# Nanobody edits against a rhodanese domain

The target was a bacterial rhodanese domain-containing protein.

Target sequence: MTKKISPDELAELIDNAQNFVLIDTLPRTAYDEGHLPGAISIVSDEILIRAPREVPDRGKMIVVYCASAVCQRAGLAAERLESLGYTNVLHYVDGKRGWLDSGRELEAS

Starting nanobody: EVQLLESGGGEVQPGGSLRLSCAASGFTVSTNNVHWYRQAPGKQREWVSTILRSGLELYASSVKGRFTISRDNAKNTLYLQMSSLRAEDTAVYYCAKITRSRYYKPILVYWGQGTLVTVKP

Modelled complex:
């Protein structure tokens, strides 16, 4: 089971400059409209193809998220990453909705 | 003044165990994220483990299942319990506190002096 993290825990990773990759798993158009600070865009459908090229280190800490706690994309992305041998995947379940609800801001492209 | 002092390093045989300590002053371990890093000879310093203020423990994949990070809030001390040690774990181990200013964005890292762990071949 992929380890889950809260909005506060993710903010601490970002604020403490923890070395990790943050993946927005929504379509690029949604990413462009708003994403968490420092996130890169890899839509869940493309994880199997794009992750090995964009995050070649299989031991890298990766956090995945999507729109909200009911969004399925991030869970699917996490499963796909784990099937490729990524050993340090975290799921930020509450997504963009949870981030905004915690009083934090999104970036736009 | 933030200070970090590592101890507990030494020589061990493969498969052995060691417990590293990091005595902290100038900040409270339980209300901060604190980290272990290591640097093998000729290599870049690499992240080993973090304990977040929430108590969430994170590990580099190379040490998962073998190393455990913990803290003793009464002693203001961070620990790294290492077991099933391998030759590749040979390194100087550092504890760290990382601070980032939201407004100025300088990353400031407080390091200890390090403690040497040698796993004999």

All structures and binding outcomes here are computed predictions, not measurements.

## 1. Arg53→Ser

Arg53, in CDR2 of the starting binder, formed a salt bridge with Glu12 on a target helix. Arg53→Ser was predicted to be strongly unfavorable for binding. The mutant had no reliable bound pose, perhaps because serine was too small to cover this part of the helix. The starting design remained the template, the best design so far and the basis for the next edit.

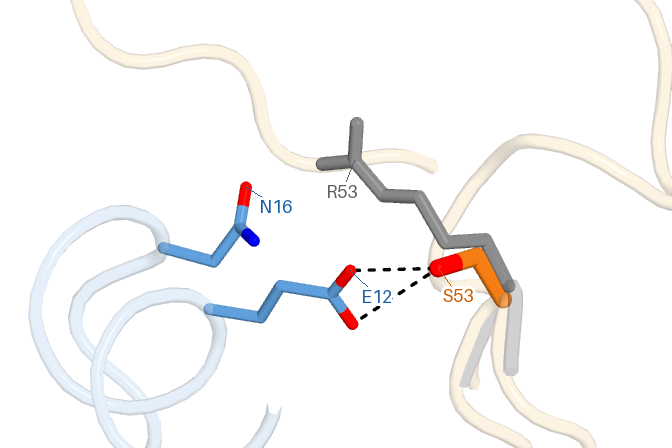
Arg53→Ser near target Glu12 and Asn16, with the old side chain gray, the new one orange and target residues blue. Throughout, dashed lines are the polar contacts of just the one model drawn; the text follows the consensus of the predictions, so the two can differ.

## 2. Arg102→Gly

Arg102, in the binder's CDR3, made no consistent contact with the target. For predicted binding, Arg102→Gly was highly beneficial, and this mutant became the template. Glycine made no consistent contact either, but binder Asn33 now rested against target Glu12, while binder His35 touched target Asn16 and hydrogen-bonded to target Gln18. A smaller, more flexible residue may have let the binder settle closer.

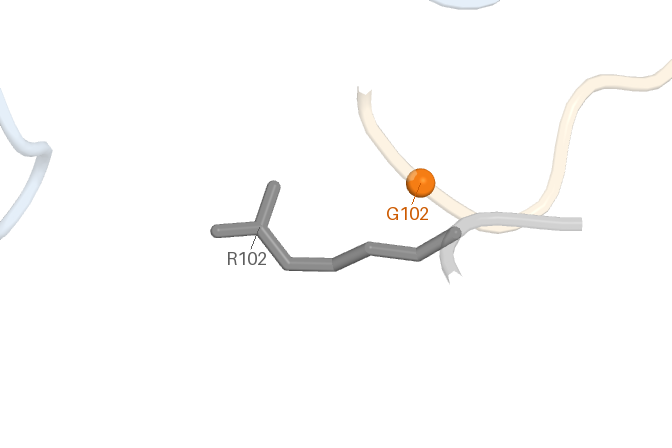
The site of Arg102→Gly, with no target residue near enough to draw.

## 3. Leu58→Gly

Binder Leu58, in CDR2, lay against target Met61 and Leu90. The complex bearing Leu58→Gly was expected to be far looser than with the template. The mutant could not be placed with confidence. Removing the side chain probably left a gap over this hydrophobic patch.

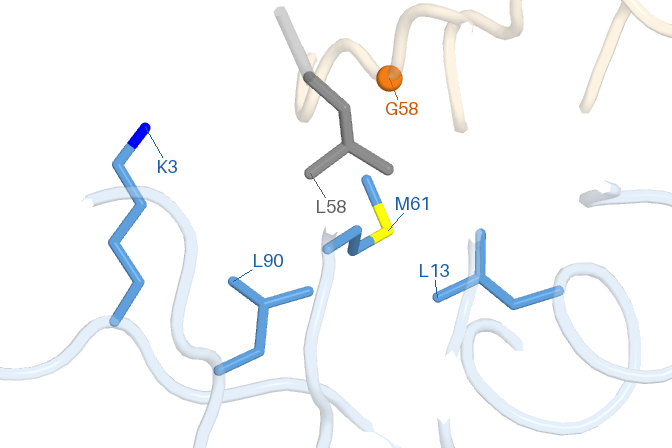
Leu58→Gly with target Lys3, Leu13, Met61 and Leu90.

## 4. Ser54→Asn

The binder's Ser54 sat against target Glu9 and hydrogen-bonded to it. In the model, Ser54→Asn within CDR2 strongly disfavored binding, and no dependable pose emerged. Asparagine can also donate hydrogen bonds, but its larger amide may not have fitted where the short hydroxyl did.

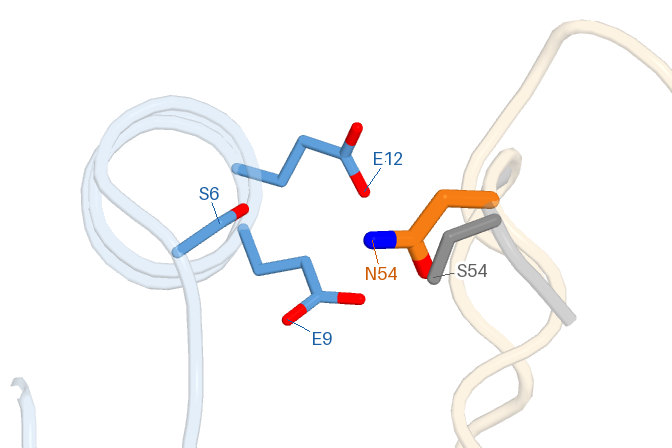
Ser54→Asn laid onto the template's pose, with target Ser6, Glu9 and Glu12.

## 5. Leu58→Ile

This edit replaced binder Leu58, the partner of target Met61 and Leu90, with its isomer. Owing to Leu58→Ile, the predicted complex weakened greatly, and its arrangement became uncertain. Isoleucine branches closer to the backbone, so the patch seemed to require leucine's shape as well as its hydrophobicity.

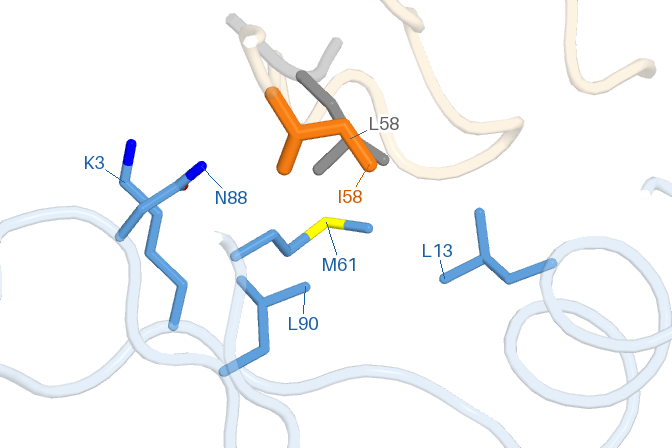
Leu58→Ile among target Lys3, Leu13, Met61, Asn88 and Leu90.

## 6. Tyr104→Gly

Tyr104, in the binder's CDR3, hydrogen-bonded to Glu107 in a target loop. According to the structural model, Tyr104→Gly decreased binding. Glycine kept no regular contact. Binder Leu52 also lost its packing with target Glu12, binder Arg53 its backbone hydrogen bond to that residue, and binder Arg100 its bond to target Ile14. The tyrosine may have steadied the wider interface.

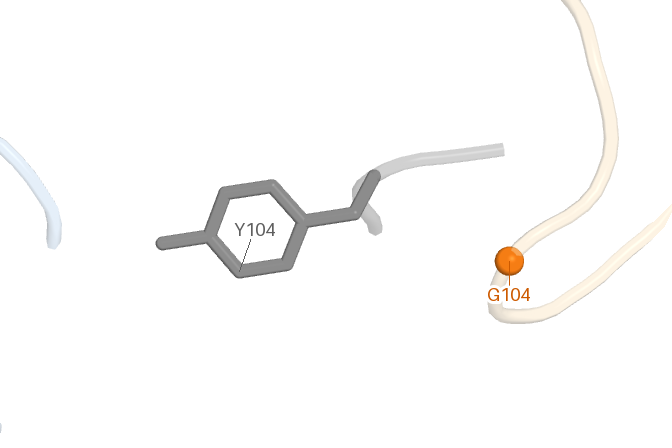
Tyr104→Gly, with the old binder laid onto the new pose and no target residue in range.

## 7. Tyr59→Ser

Binder Tyr59, in CDR2, hydrogen-bonded through its backbone to target Asn88. Tyr59→Ser was computed to be unfavorable for binding. Serine kept that bond, but binder His35 lost its bond to target Gln18, and binder Leu52 and Arg53 lost contacts with target Glu12. The ring possibly helped support the binder's own surface.

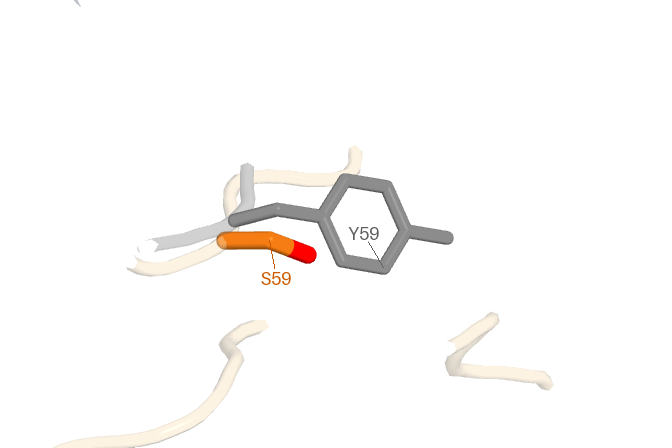
The site of Tyr59→Ser, with no target residue close enough to show.

## 8. Arg100→Phe

Binder Arg100, in CDR3, hydrogen-bonded to the backbones of target Ile14 and Asp15 and lay along Asp15 and Ala17. As far as modeled binding went, Arg100→Phe was severely detrimental. No convincing pose was found. A phenyl ring offers neither hydrogen-bond donors nor positive charge, which likely suited this acidic helix end poorly.

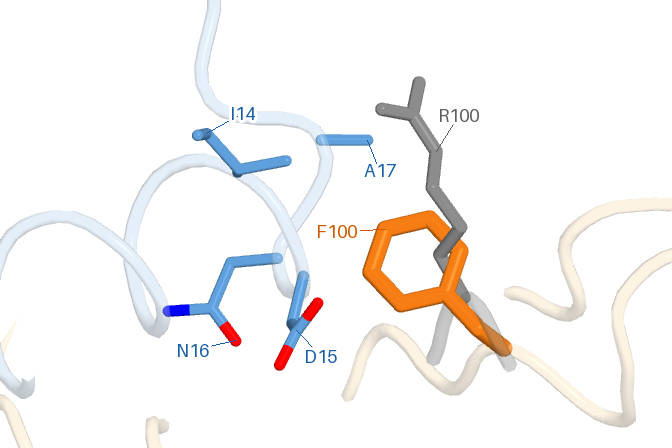
Arg100→Phe laid onto the template's pose, with target Ile14, Asp15, Asn16 and Ala17.

## 9. Leu52→Lys

Leu52, in the binder's CDR2, nestled against Glu9, Glu12 and Leu13 of the target helix. With Leu52→Lys, the complex was predicted to be much looser than with the template. The binder's position became unclear. Despite the nearby glutamates, a positive charge apparently could not replace leucine's close nonpolar fit.

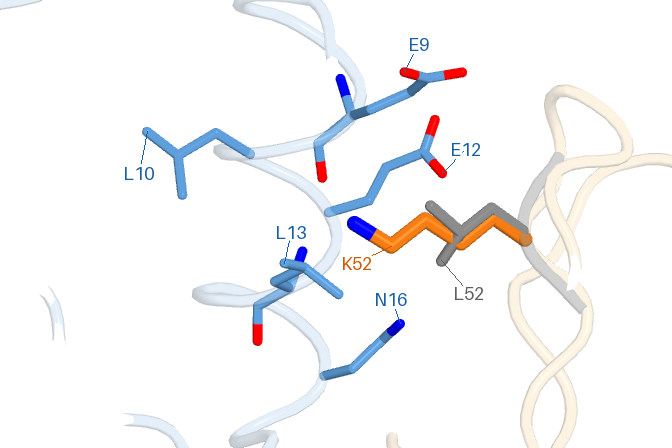
Leu52→Lys laid onto the template's pose, with target Glu9, Leu10, Glu12, Leu13 and Asn16.

## 10. Arg53→Thr

In the template, binder Arg53 engaged target Glu12 through a salt bridge, packing and a backbone hydrogen bond. Arg53→Thr within CDR2 favored binding in the prediction and was carried into the template. Threonine kept the packing and backbone bond and replaced the salt bridge with a hydrogen bond. Charge was therefore dispensable here. Since serine had fared badly, threonine's extra methyl may have added packing or oriented the hydroxyl, although serine was tested on an earlier template.

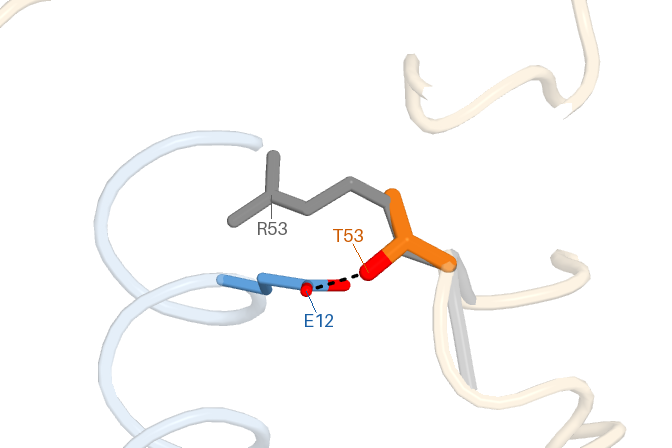
Arg53→Thr beside target Glu12.

## 11. Ser54→Val

This edit removed the hydroxyl of binder Ser54, a hydrogen-bond partner of target Glu9. Owing to Ser54→Val, the modeled complex weakened sharply, leaving no trustworthy pose. Valine's side chain cannot hydrogen-bond and, like asparagine's, is larger than serine's. The site appeared to need both small size and polarity.

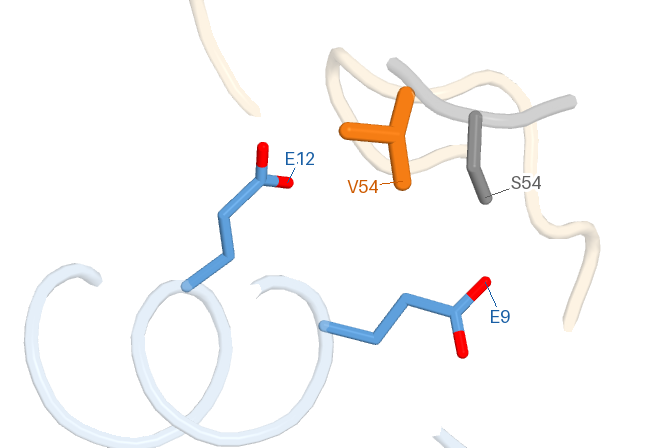
Ser54→Val near target Glu9 and Glu12.

## 12. Leu52→Ile

Binder Leu52 spanned target Glu9, Glu12 and Leu13. According to the model, Leu52→Ile greatly decreased binding. Isoleucine touched both glutamates but no longer reached Leu13, and binder Leu58 came away from target Leu90. New contacts, from binder Asn33 to the backbone of target Glu12 and from binder Ser61 to target Gly59, did not compensate. Moving the branch point probably spoiled the hydrophobic fit.

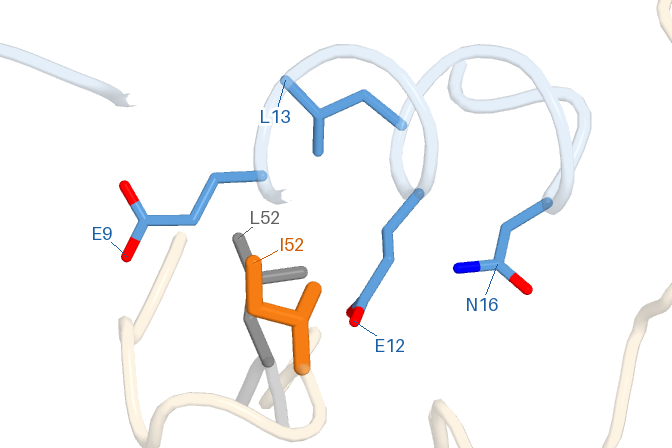
Leu52→Ile with target Glu9, Glu12, Leu13 and Asn16.

## 13. Asn33→Ala

Asn33, in the binder's CDR1, touched and hydrogen-bonded to target Glu12 and Asn16. Asn33→Ala was predicted to be favorable for binding, and the mutant became the template. Alanine rested on Glu12 and bonded to it through the binder backbone, while binder His35 gained a hydrogen bond to target Asn16. The smaller side chain may have allowed a better arrangement of these polar groups.

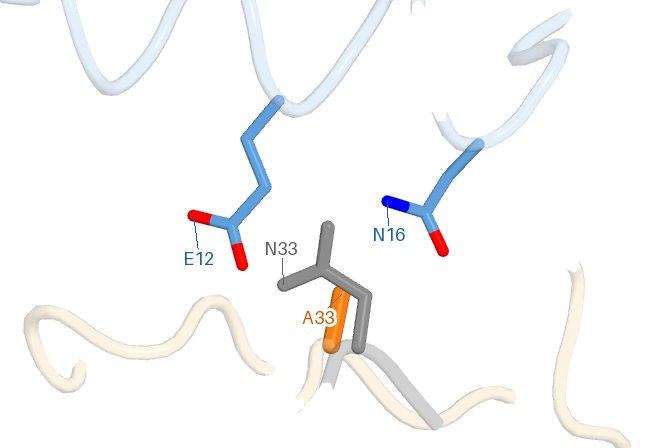
Asn33→Ala beside target Glu12 and Asn16.

## 14. His35→Gln

Binder His35, in CDR1, leaned on target Asn16 and hydrogen-bonded to both it and Gln18. For computed binding, His35→Gln was about neutral, and the template kept histidine. Glutamine bonded to the backbone of target Asn16 instead, which may have roughly offset the lost contacts.

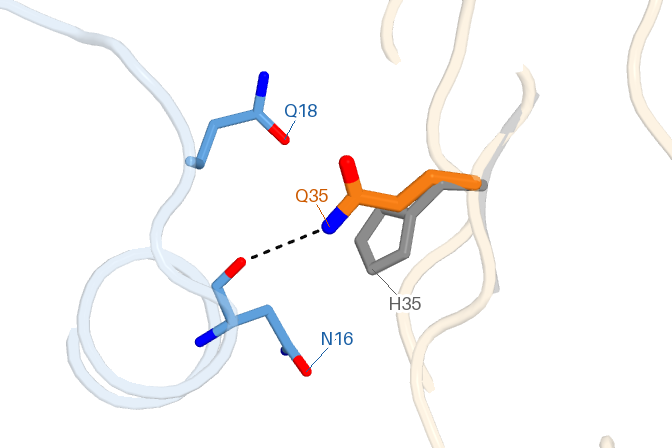
His35→Gln with target Asn16 and Gln18.

## 15. Glu57→Trp

Binder Glu57, in CDR2, made a backbone hydrogen bond to target Lys3. The complex bearing Glu57→Trp was expected to be looser than with the template. Tryptophan kept the bond, so the contacts did not explain the result. Losing a longer-range attraction to the lysine was one possibility.

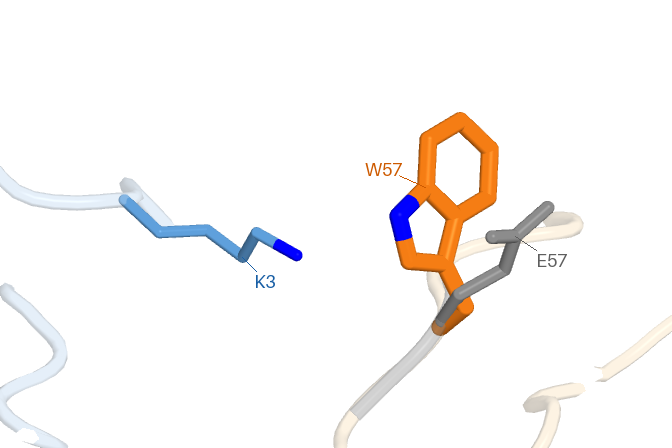
Glu57→Trp next to target Lys3.

## 16. Arg100→Lys

Binder Arg100 bonded to the backbones of target Ile14 and Asp15 and also touched Ala17. Arg100→Lys within CDR3 disfavored binding in the model. Lysine only rested against target Asp15, and binder Tyr103 lost contact with target Ile14. Taken with the phenylalanine mutant, this suggested that charge helped but that arginine's guanidinium group was needed to hold the helix end.

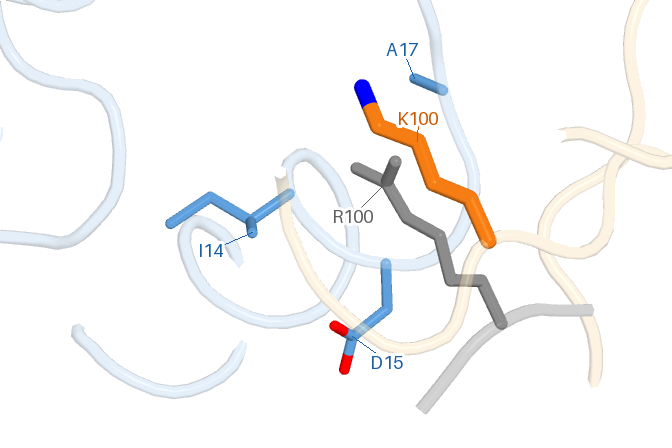
Arg100→Lys with target Ile14, Asp15 and Ala17.

## 17. Leu52→Phe

This edit placed an aromatic ring where binder Leu52 met target Glu9, Glu12 and Leu13. Owing to Leu52→Phe, the predicted complex became much weaker. Phenylalanine touched the same residues, but the binder shifted. Its Ala33 and Thr53 lost their hydrogen bonds to target Glu12, which binder His35 now engaged, and binder Leu58 met target Leu13. The ring was probably too bulky for the original fit.

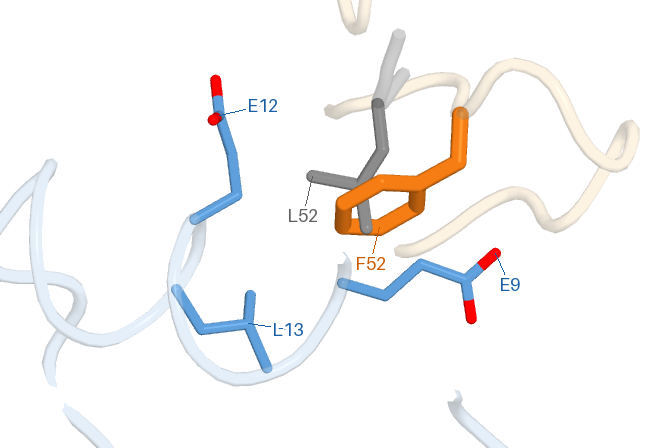
Leu52→Phe against target Glu9, Glu12 and Leu13.

## 18. Asn32→Arg

Asn32, in the binder's CDR1, only grazed target Glu12. According to the structural model, Asn32→Arg decreased binding. Arginine's contact was just as marginal, with no salt bridge, and binder His35 lost its hydrogen bond to target Asn16. The long side chain may have disturbed CDR1.

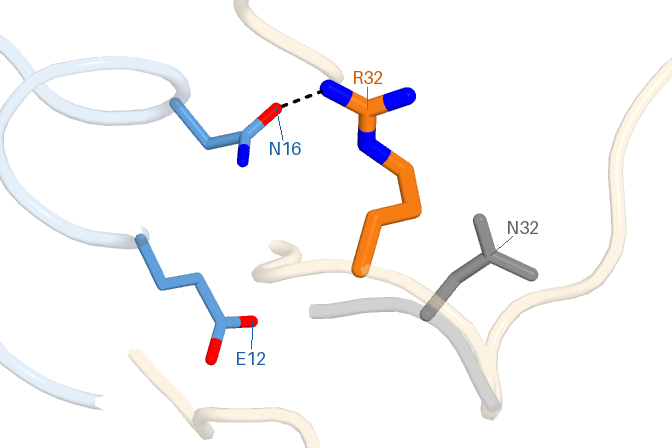
Asn32→Arg near target Glu12 and Asn16.

## What the predictions favored

The best design was Asn33→Ala/Arg53→Thr/Arg102→Gly, predicted to bind far better than the starting nanobody.

Final sequence: EVQLLESGGGEVQPGGSLRLSCAASGFTVSTNAVHWYRQAPGKQREWVSTILTSGLELYASSVKGRFTISRDNAKNTLYLQMSSLRAEDTAVYYCAKITRSGYYKPILVYWGQGTLVTVKP

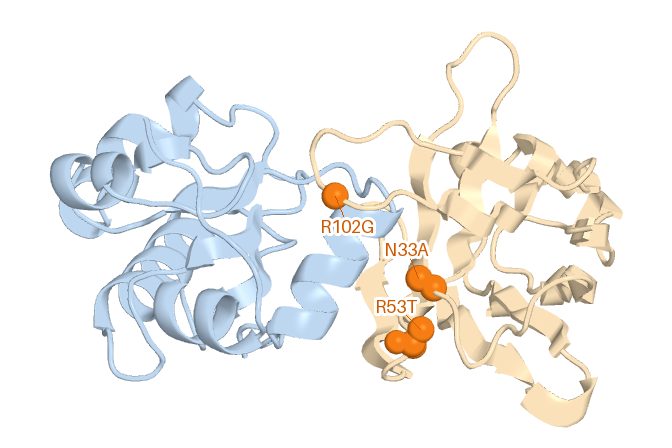
The final complex, with the target pale blue, the binder pale orange and the side chains that differ from the start as orange spheres.

The modeled interface centered on the target helix from Glu9 to Asn16 and the hydrophobic patch at Met61 and Leu90. In the binder's CDR2, the predictions favored leucine at 52 against the helix and at 58 against the patch, with Thr53 and Ser54 offering hydroxyls to target Glu12 and Glu9. In CDR3, they favored Arg100 at the helix end, glycine over arginine at 102, and Tyr104 reaching target Glu107. CDR1 did best with a small residue at 33 and accepted histidine or glutamine at 35. Binder Asn32, Glu57 and Tyr59 were also worth keeping, although their side chains made little direct contact.

The predictions disfavored reshaping either leucine, even to isoleucine, as well as enlarging Ser54, shrinking position 53 to serine and replacing Arg100. Adding positive charge at binder positions 32 or 52 also lowered predicted binding. Against this acidic helix, close fit and well-placed hydrogen bonds appeared to matter more than opposite charge.